# Tuning a nanobody against a head-to-tail stopper

The target is the head-to-tail stopper from Alphaproteobacteria.

Target sequence: MSAFAAAVDLLFADPNIGRDAVHTPDGGTPVPVRIIVRRADEVTGFGEARLWSETTRIDLRVAEVANPRPGDRIDIGGDAFLIQGEPIRDRERLVWTVDLRPA

Starting nanobody, numbered sequentially: AVQLQASGGGFVQPGGSLRLSCAASGFTGRVYATNWFRQAPGKEREFVSEIIILIGRPYYADSVKGRFTISRDNSKNTVYLQMNSLRAEDTATYYCAKLMFDLEPFGIKLYWGQGTQVTVSS

Modelled complex:
């Protein structure tokens, strides 16, 4: 594991930054994944819940999901989503960024 | 452009201490974490420490746990690595890096700059 991959793994594992989810490829088997949820107006860590928006954006590690595709399912906290549009991979090839819409 | 500068290295005897600084400027996105890495001649780059910026949670490689402390001064946008009980095996060039979300290209990106030399020798 590269030193950069180790740093990314620690970020995703942090209980305040990352959260557990399930990735199910279209026509495939559900697989546990660790994600980071991103939004410009996100209210996390304050103890207040917000409803998921139609423009929810998340990060996935390439090591956990090699080729996420539009239409793949992501389950977060009992809510179901579908990957919308083409996933974007970072220049270090460690992280995917995907947009989600409610399923 | 993002600029990262590690400083504070030097020559020190075993058992001694040094404090490294990582100064940063030019951010255009959210910084998730600041990291320290090191590389000795002929060896691969090695993870040393990480601090999760928003919450201040530190992580350490097993080889430095208990001897090194990472910290952040939010007022100066500077991250420090306090290195105590230094050993010959700590001799390396030390680099600081930041994990951040960049708007173009989208995604998490690792930025790093020039390193600072730490030499531990009697």
């Amino acid at each position: 594991m590269s030193a950069f991959a180790a740093a990314v793994d620690l970020l995703f594992a942090d209980p305040n930054i990352g959260r557990d989810a399930v990735h199910t490829p279209d026509g495939g088997t559900p697989v546990p994944v660790r994600i980071i949820v991103r939004r410009a107006d996100e209210v996390t860590g304050f103890g207040e819940a917000r409803l998921w928006s139609e423009t929810t954006r998340i990060d996935l590690r390439v090591a956990e999901v090699a080729n996420p595709r539009p239409g793949d399912r992501i389950d977060i906290g009992g809510d179901a989503f579908l990957i919308q549009g083409e996933p974007i991979r970072d220049r270090e090839r460690l992280v995917w960024t995907v947009d989600l819409r409610p399923a | 452009a993002v600029q990262l500068q590690a400083s504070g290295g030097g020559f020190v005897q075993p058992g001694g201490s040094l404090r490294l600084s990582c100064a940063a400027s030019g951010f255009t996105g959210r910084v998730y974490a600041t990291n320290w890495f090191r590389q000795a001649p002929g060896k691969e780059r090695e993870f040393v420490s990480e601090i999760i910026i928003l919450i201040g949670r530190p992580y350490y490689a097993d080889s430095v746990k208990g001897r090194f402390t990472i910290s952040r001064d939010n007022s100066k946008n500077t991250v420090y690595l306090q290195m105590n009980s230094l050993r010959a095996e700590d001799t390396a060039t030390y680099y600081c890096a930041k994990l951040m979300f960049d708007l173009e290209p989208f995604g998490i990106k690792l930025y790093w700059g020039q390193g600072t030399q730490v030499t531990v020798s009697s």

Every structure and binding effect here comes from computation rather than experiment.

## Tyr59Thr

Can the Tyr59Thr candidate out-bind the starting nanobody? No, it is predicted to fall far short. In CDR2, Tyr59 rests against target Leu10 and hydrogen-bonds to target Asp14. Threonine probably lacks the reach for either job, and no reliable binding pose emerges. The start remains the running best.

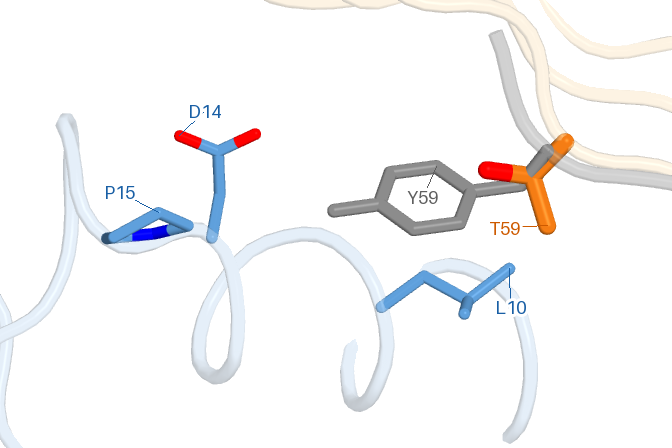
Tyr59Thr beside target Leu10, Asp14 and Pro15, with the old side chain gray, the new one orange and target residues blue. Throughout, dashed lines are the polar contacts of just the one model drawn; the text follows the consensus of the predictions, so the two can differ.

## Tyr32Trp, Asn35Phe and Leu110Trp

Do Tyr32Trp, Asn35Phe and Leu110Trp weaken the interaction? No, the predicted interaction tightens, making this the running best.

In CDR1, position 32 trades target Leu11 for Ile17 and Ile36, while Phe35 meets the target's helical Phe4 and Ala7, where asparagine only grazed Ala7. In CDR3, Trp110 keeps leucine's contact with target Phe4, adds Val8, Glu92 and Leu94, and hydrogen-bonds to Asp90. Larger rings plausibly fill the interface better, though this candidate cannot separate their contributions.

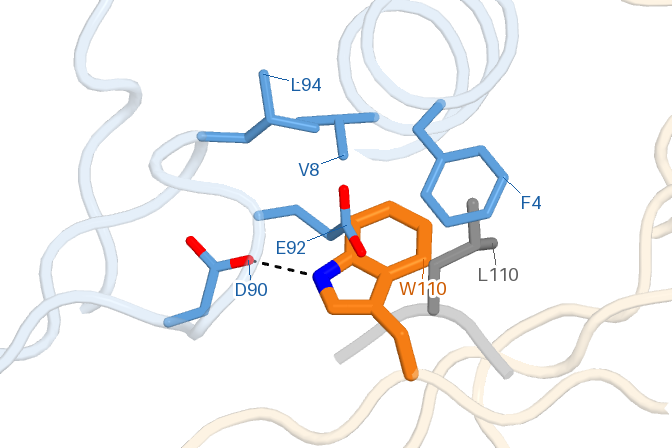
Leu110Trp with target Phe4, Val8, Asp90, Glu92 and Leu94.

## Leu54Thr, Ile55Asn and Trp110Val

Would you expect Leu54Thr, Ile55Asn and Trp110Val to help engagement? No, they are predicted to hinder it severely. In CDR2, position 54 has no lasting contact either way, and Asn55 loses isoleucine's contact with target Asn16. Val110 retains only target Phe4 and Glu92, and the binder shifts. Lost hydrophobic bulk is a likely cause, and the changes are dropped.

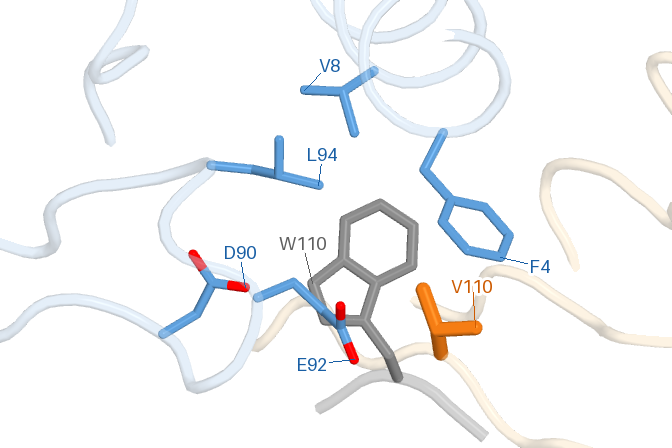
Trp110Val with target Phe4, Val8, Asp90, Glu92 and Leu94.

## Lys109Gln

Does Lys109Gln tend to improve or spoil binding? It improves predicted binding and joins the running best. Neither side chain at this CDR3 position steadily touches the target, so direct contacts don't explain the gain. Lys109 does lie near target Arg91 in the starting design, so removing its positive charge may ease repulsion.

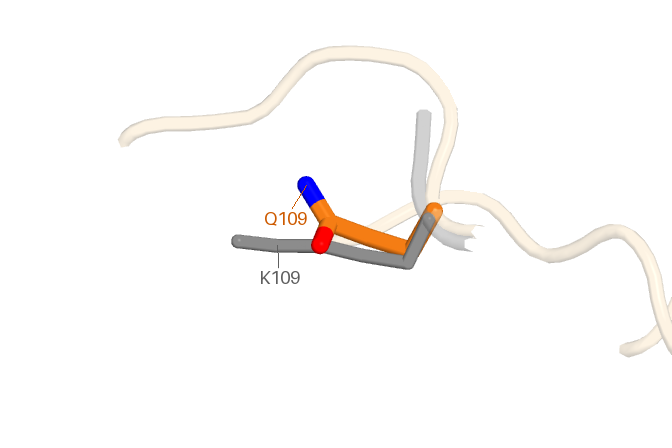
Lys109Gln, with no target residue close enough to draw.

## Trp110Leu

Can Trp110Leu out-bind the running best? No, modelled binding falls far short, so tryptophan stays. Leucine touches target Phe4 and Glu92 but loses Val8, Leu94 and the hydrogen bonds to Asp90 and Arg91. The pose shifts, pulling framework Phe47 off target Ala6, Ala7 and Leu10. This isolated reversal suggests that the broad indole ring anchors the binder's orientation.

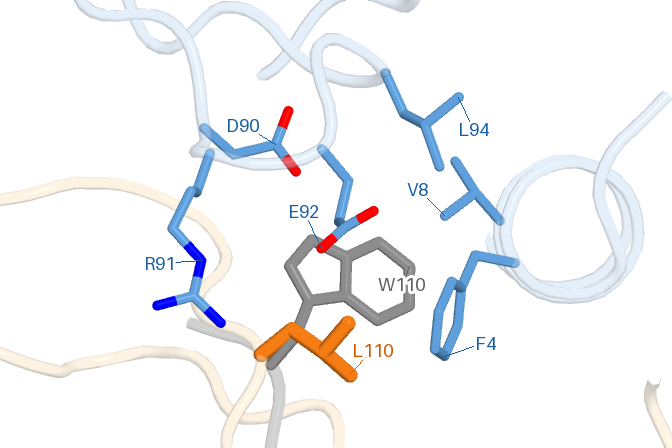
Trp110Leu with target Phe4, Val8, Asp90, Arg91, Glu92 and Leu94.

## Leu54Met

Does Leu54Met weaken the interaction? No, the predicted interaction is essentially unaffected. Neither residue holds a target contact, which may explain the tolerance. New CDR3 contacts appear elsewhere without a clear benefit, and Leu54 stays.

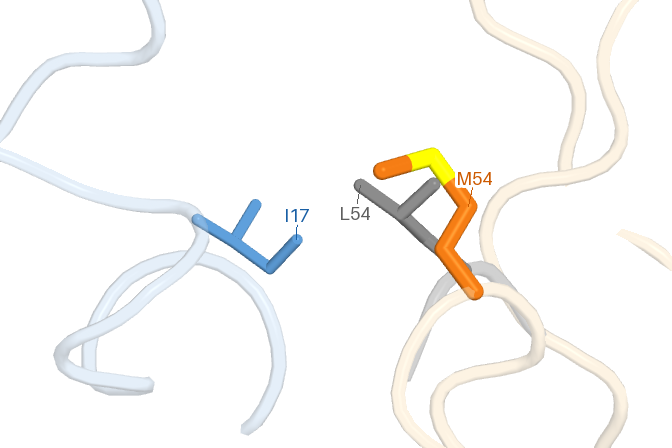
Leu54Met near target Ile17.

## Glu50Val

Should Glu50Val help the binder engage? No, it is expected to hinder engagement badly. Glu50 in CDR2 lies against target Ala7, so a hydrophobic replacement looks reasonable, yet valine yields no dependable pose. That small contact hardly explains such a loss; glutamate may also support the binder's own structure. It is kept.

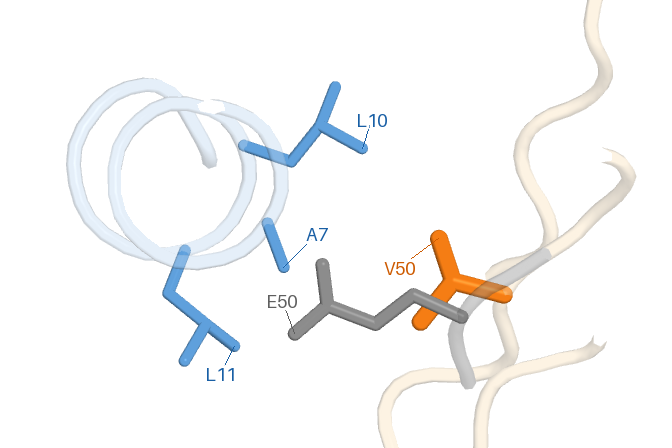
Glu50Val with target Ala7, Leu10 and Leu11.

## Gly107Gln

Is Gly107Gln likely to improve or spoil binding? It improves computed binding and is carried forward. Glycine in CDR3 only brushes target Arg38 and Thr97, whereas glutamine reaches Ile88. Nearby, binder Phe101 moves from target Arg38 to Leu11, and binder Leu103 settles against Arg38. The benefit may come from both the added side chain and the rearranged loop.

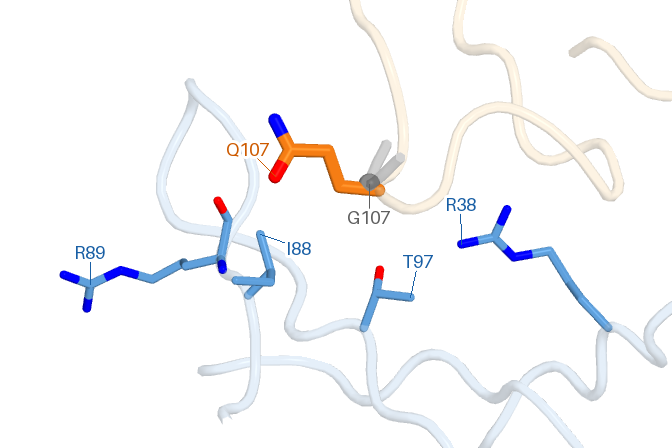
Gly107Gln with target Arg38, Ile88, Arg89 and Thr97.

## Phe35Asn, Ile55Asn and Leu103Arg

Can Phe35Asn, Ile55Asn and Leu103Arg beat the running best? No, predicted binding falls far short, and all are discarded. As the pose shifts, position 35 loses target Ala7 and position 55 loses target Asn16. In CDR3, Arg103 gives up leucine's contacts with target Arg38, Arg39 and Arg57. Those arginines could repel another positive charge, although the blame may be shared.

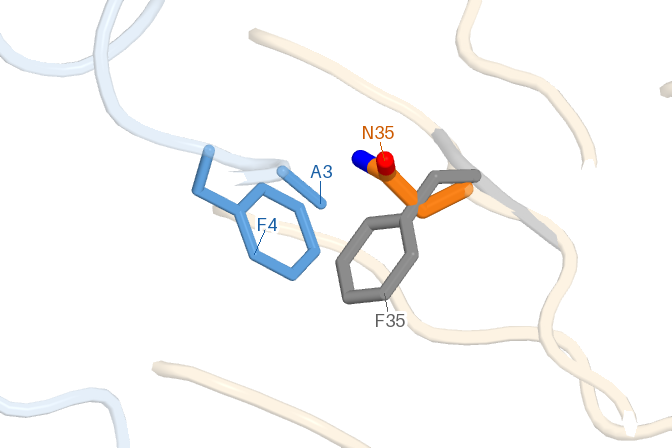
Phe35Asn with target Ala3 and Phe4, the old binder overlaid on the new pose.

## Phe101Tyr

Does Phe101Tyr weaken the interaction? Yes, the modelled interaction weakens greatly, so Phe101 stays. This CDR3 ring leaves the target's hydrophobic Leu11 and Ile17 to lie against Arg38 and hydrogen-bond to Asp59. Binder residues 102 and 103 lose their backbone hydrogen bonds to the target. Satisfying the new hydroxyl seems to pull the loop out of place.

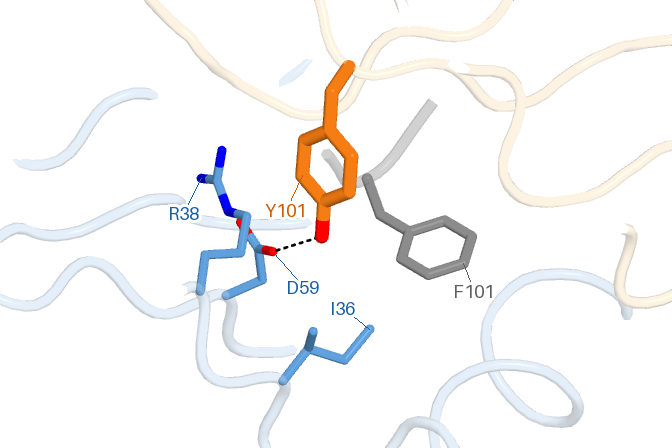
Phe101Tyr with target Ile36, Arg38 and Asp59, the old binder overlaid on the new pose.

## Phe35Tyr, Asp102Gly and Leu103Pro

Would Phe35Tyr, Asp102Gly and Leu103Pro help engagement? No, they are predicted to hinder it sharply, and none is kept. Tyr35 loses target Phe4, while Gly102 preserves the backbone bond to target Arg38. Pro103 only skims the arginines that leucine contacts and loses the backbone bond to target Arg57. Proline's missing amide hydrogen may matter, but its effect is not isolated.

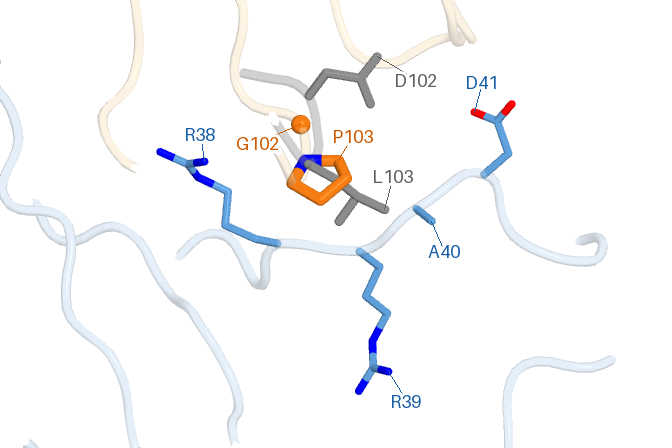
Leu103Pro and Asp102Gly with target Arg38, Arg39, Ala40 and Asp41.

## Phe35Asn, Ile55Asp and Trp110Leu

Do Phe35Asn, Ile55Asp and Trp110Leu improve or spoil binding? They badly spoil predicted binding and are dropped. Rings that meet target Phe4 disappear, a charge replaces the isoleucine beside target Asn16, and no convincing pose remains. Trp110Leu is damaging alone, so the other changes' roles are unclear.

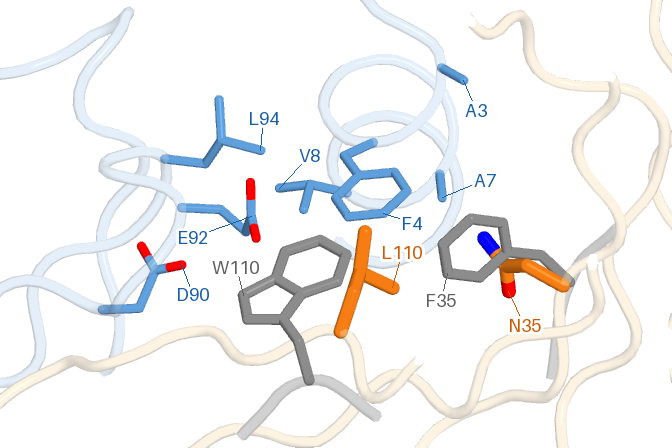
Trp110Leu and Phe35Asn overlaid on the earlier pose, with target residues including Phe4, Ala7 and Asp90.

## Gly29Asn, Ile52Val and Trp110Leu

Can Gly29Asn, Ile52Val and Trp110Leu out-bind the running best? No, the candidate is predicted to fall far short and is set aside. Gly29 in CDR1 has no stable target contact, while Ile52 in CDR2 touches target Leu11, Asp14 and Ile17. Shortening it may add to the cost of losing Trp110, but there is no trustworthy pose to check.

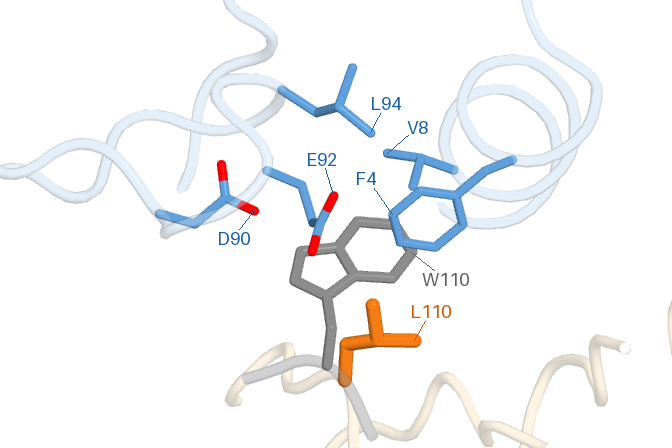
Trp110Leu with target Phe4, Val8, Asp90, Glu92 and Leu94.

## Arg57Gln, Leu103Ile and Pro105Gln

Do Arg57Gln, Leu103Ile and Pro105Gln weaken the interaction? Yes, computed binding drops steeply, and the running best stands. Binder Arg57 in CDR2 forms a salt bridge with target Asp14 and a hydrogen bond with Asn16; neutral glutamine keeps neither. Positions 103 and 105 also let go of the target, including its Arg38. The lost charge pair is a plausible contributor, though untested alone.

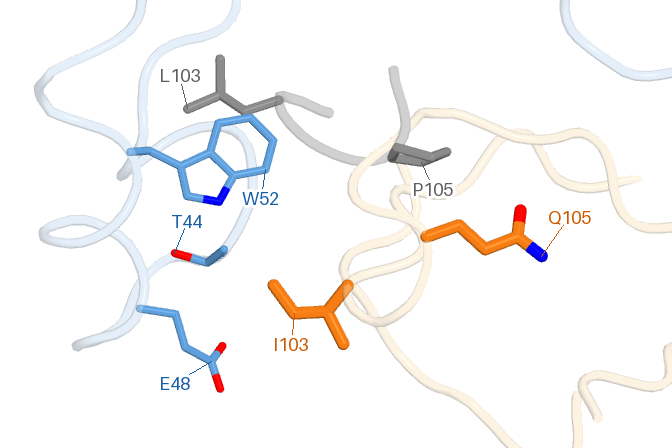
Leu103Ile and Pro105Gln with target Thr44, Glu48 and Trp52, the old binder overlaid on the new pose.

## Trp110Leu alongside Gln107

Would you expect Trp110Leu to help now that Gln107 is present? No, it again severely hinders predicted engagement. Without tryptophan spanning target Phe4, Val8 and the loop around Asp90, the binder finds no reliable placement. Gln107 apparently cannot compensate, and Trp110 stays.

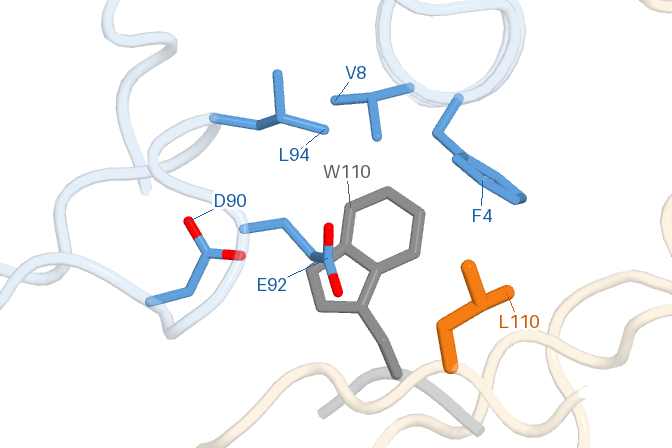
Trp110Leu with target Phe4, Val8, Asp90, Glu92 and Leu94.

## Ile108Asn

Does Ile108Asn tend to improve or spoil binding? It spoils modelled binding considerably and is rejected. Isoleucine in CDR3 leans on target Val95, whereas asparagine hydrogen-bonds to target Arg38, Asp59 and Thr97. Binder Arg45, Phe101 and Leu103 lose packing contacts as well. The new bonds probably cannot repay the lost packing and the cost of stripping water from polar groups.

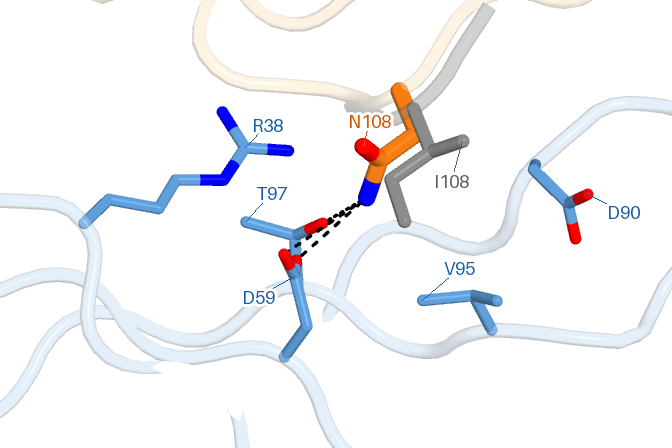
Ile108Asn with target Arg38, Asp59, Asp90, Val95 and Thr97.

## Asp102Tyr

Can Asp102Tyr out-bind the running best? No, it falls far short in the prediction, so Asp102 remains. The backbone hydrogen bond to target Arg38 gives way to a glancing touch, and neighboring Leu103 loses its backbone bond to target Arg57. A bulky ring may distort this stretch of CDR3, and losing a negative charge near arginines could also hurt.

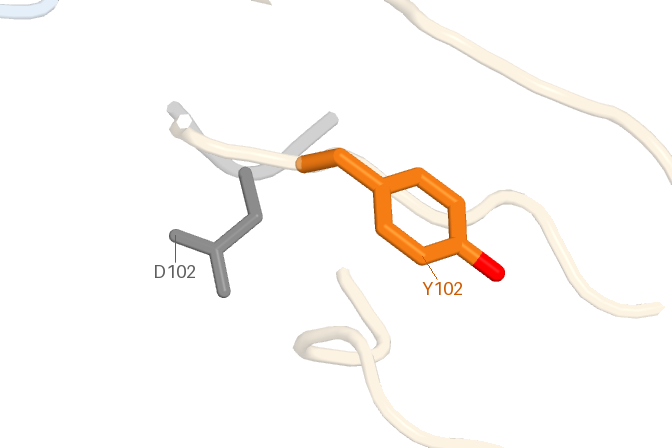
Asp102Tyr, the old binder overlaid on the new pose, with no target residue close enough to draw.

## Glu50Tyr

Does Glu50Tyr weaken the interaction? Yes, it is predicted to weaken it drastically. Glutamate sits against target Ala7, while tyrosine gives no credible pose. With both a small branched residue and a large aromatic one failing, glutamate's particular shape or charge may matter. It stays.

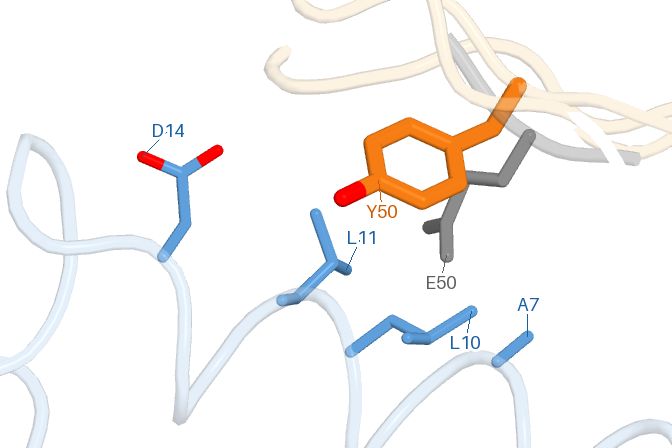
Glu50Tyr with target Ala7, Leu10, Leu11 and Asp14.

## Leu103Ile

Should Leu103Ile alone help the binder engage? No, predicted engagement seems unaffected. Isoleucine preserves the packing against target Arg38 and Arg39 and the backbone bond to target Arg57, and also touches Ala40. Either aliphatic side chain appears to fit, and the running best keeps leucine.

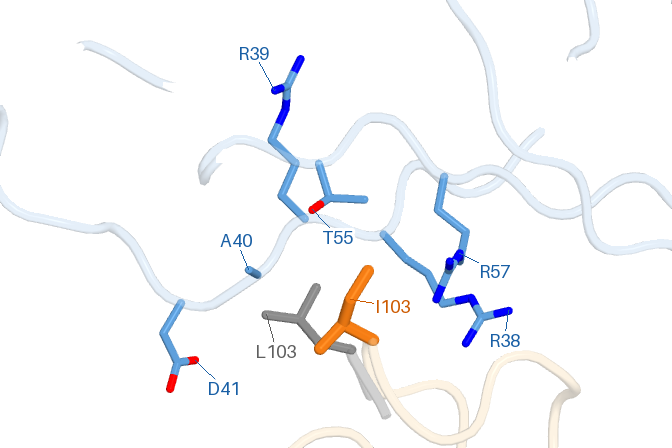
Leu103Ile with target residues including Arg38, Arg39, Ala40 and Arg57.

## What this target wants

The overall best carries Tyr32Trp, Asn35Phe, Gly107Gln, Lys109Gln and Leu110Trp. Its interface is confidently modelled, and its predicted binding is far better than the start's.

Final sequence: AVQLQASGGGFVQPGGSLRLSCAASGFTGRVWATFWFRQAPGKEREFVSEIIILIGRPYYADSVKGRFTISRDNSKNTVYLQMNSLRAEDTATYYCAKLMFDLEPFQIQWYWGQGTQVTVSS

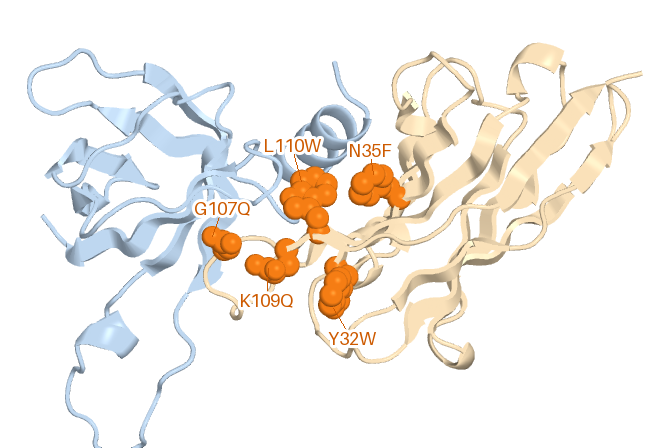
The final complex, with the target pale blue, the binder pale orange and changed side chains as orange spheres.

The predictions favor aromatic packing along the target helix that carries Phe4. Binder Trp110 has the clearest support, bridging that helix and the target's Asp90 loop. Binder Phe35 and framework Phe37, Phe47 and Trp112 also line the helix.

In CDR2, they favor keeping Glu50 against target Ala7, hydrophobic Ile52 and Ile55 by the following loop, and Arg57 and Tyr59 as partners for target Asp14. Of these, only positions 50 and 59 are tested alone.

In CDR3, they favor hydrophobic Phe101 and Ile108, glutamine at 107 and 109, and Asp102 followed by leucine or isoleucine, with the backbone bonding to target Arg38 and Arg57.

They argue against shrinking Trp110 or Tyr59, putting valine or tyrosine at 50, placing tyrosine at 102, or trading hydrophobic packing at 101 and 108 for new hydrogen bonds.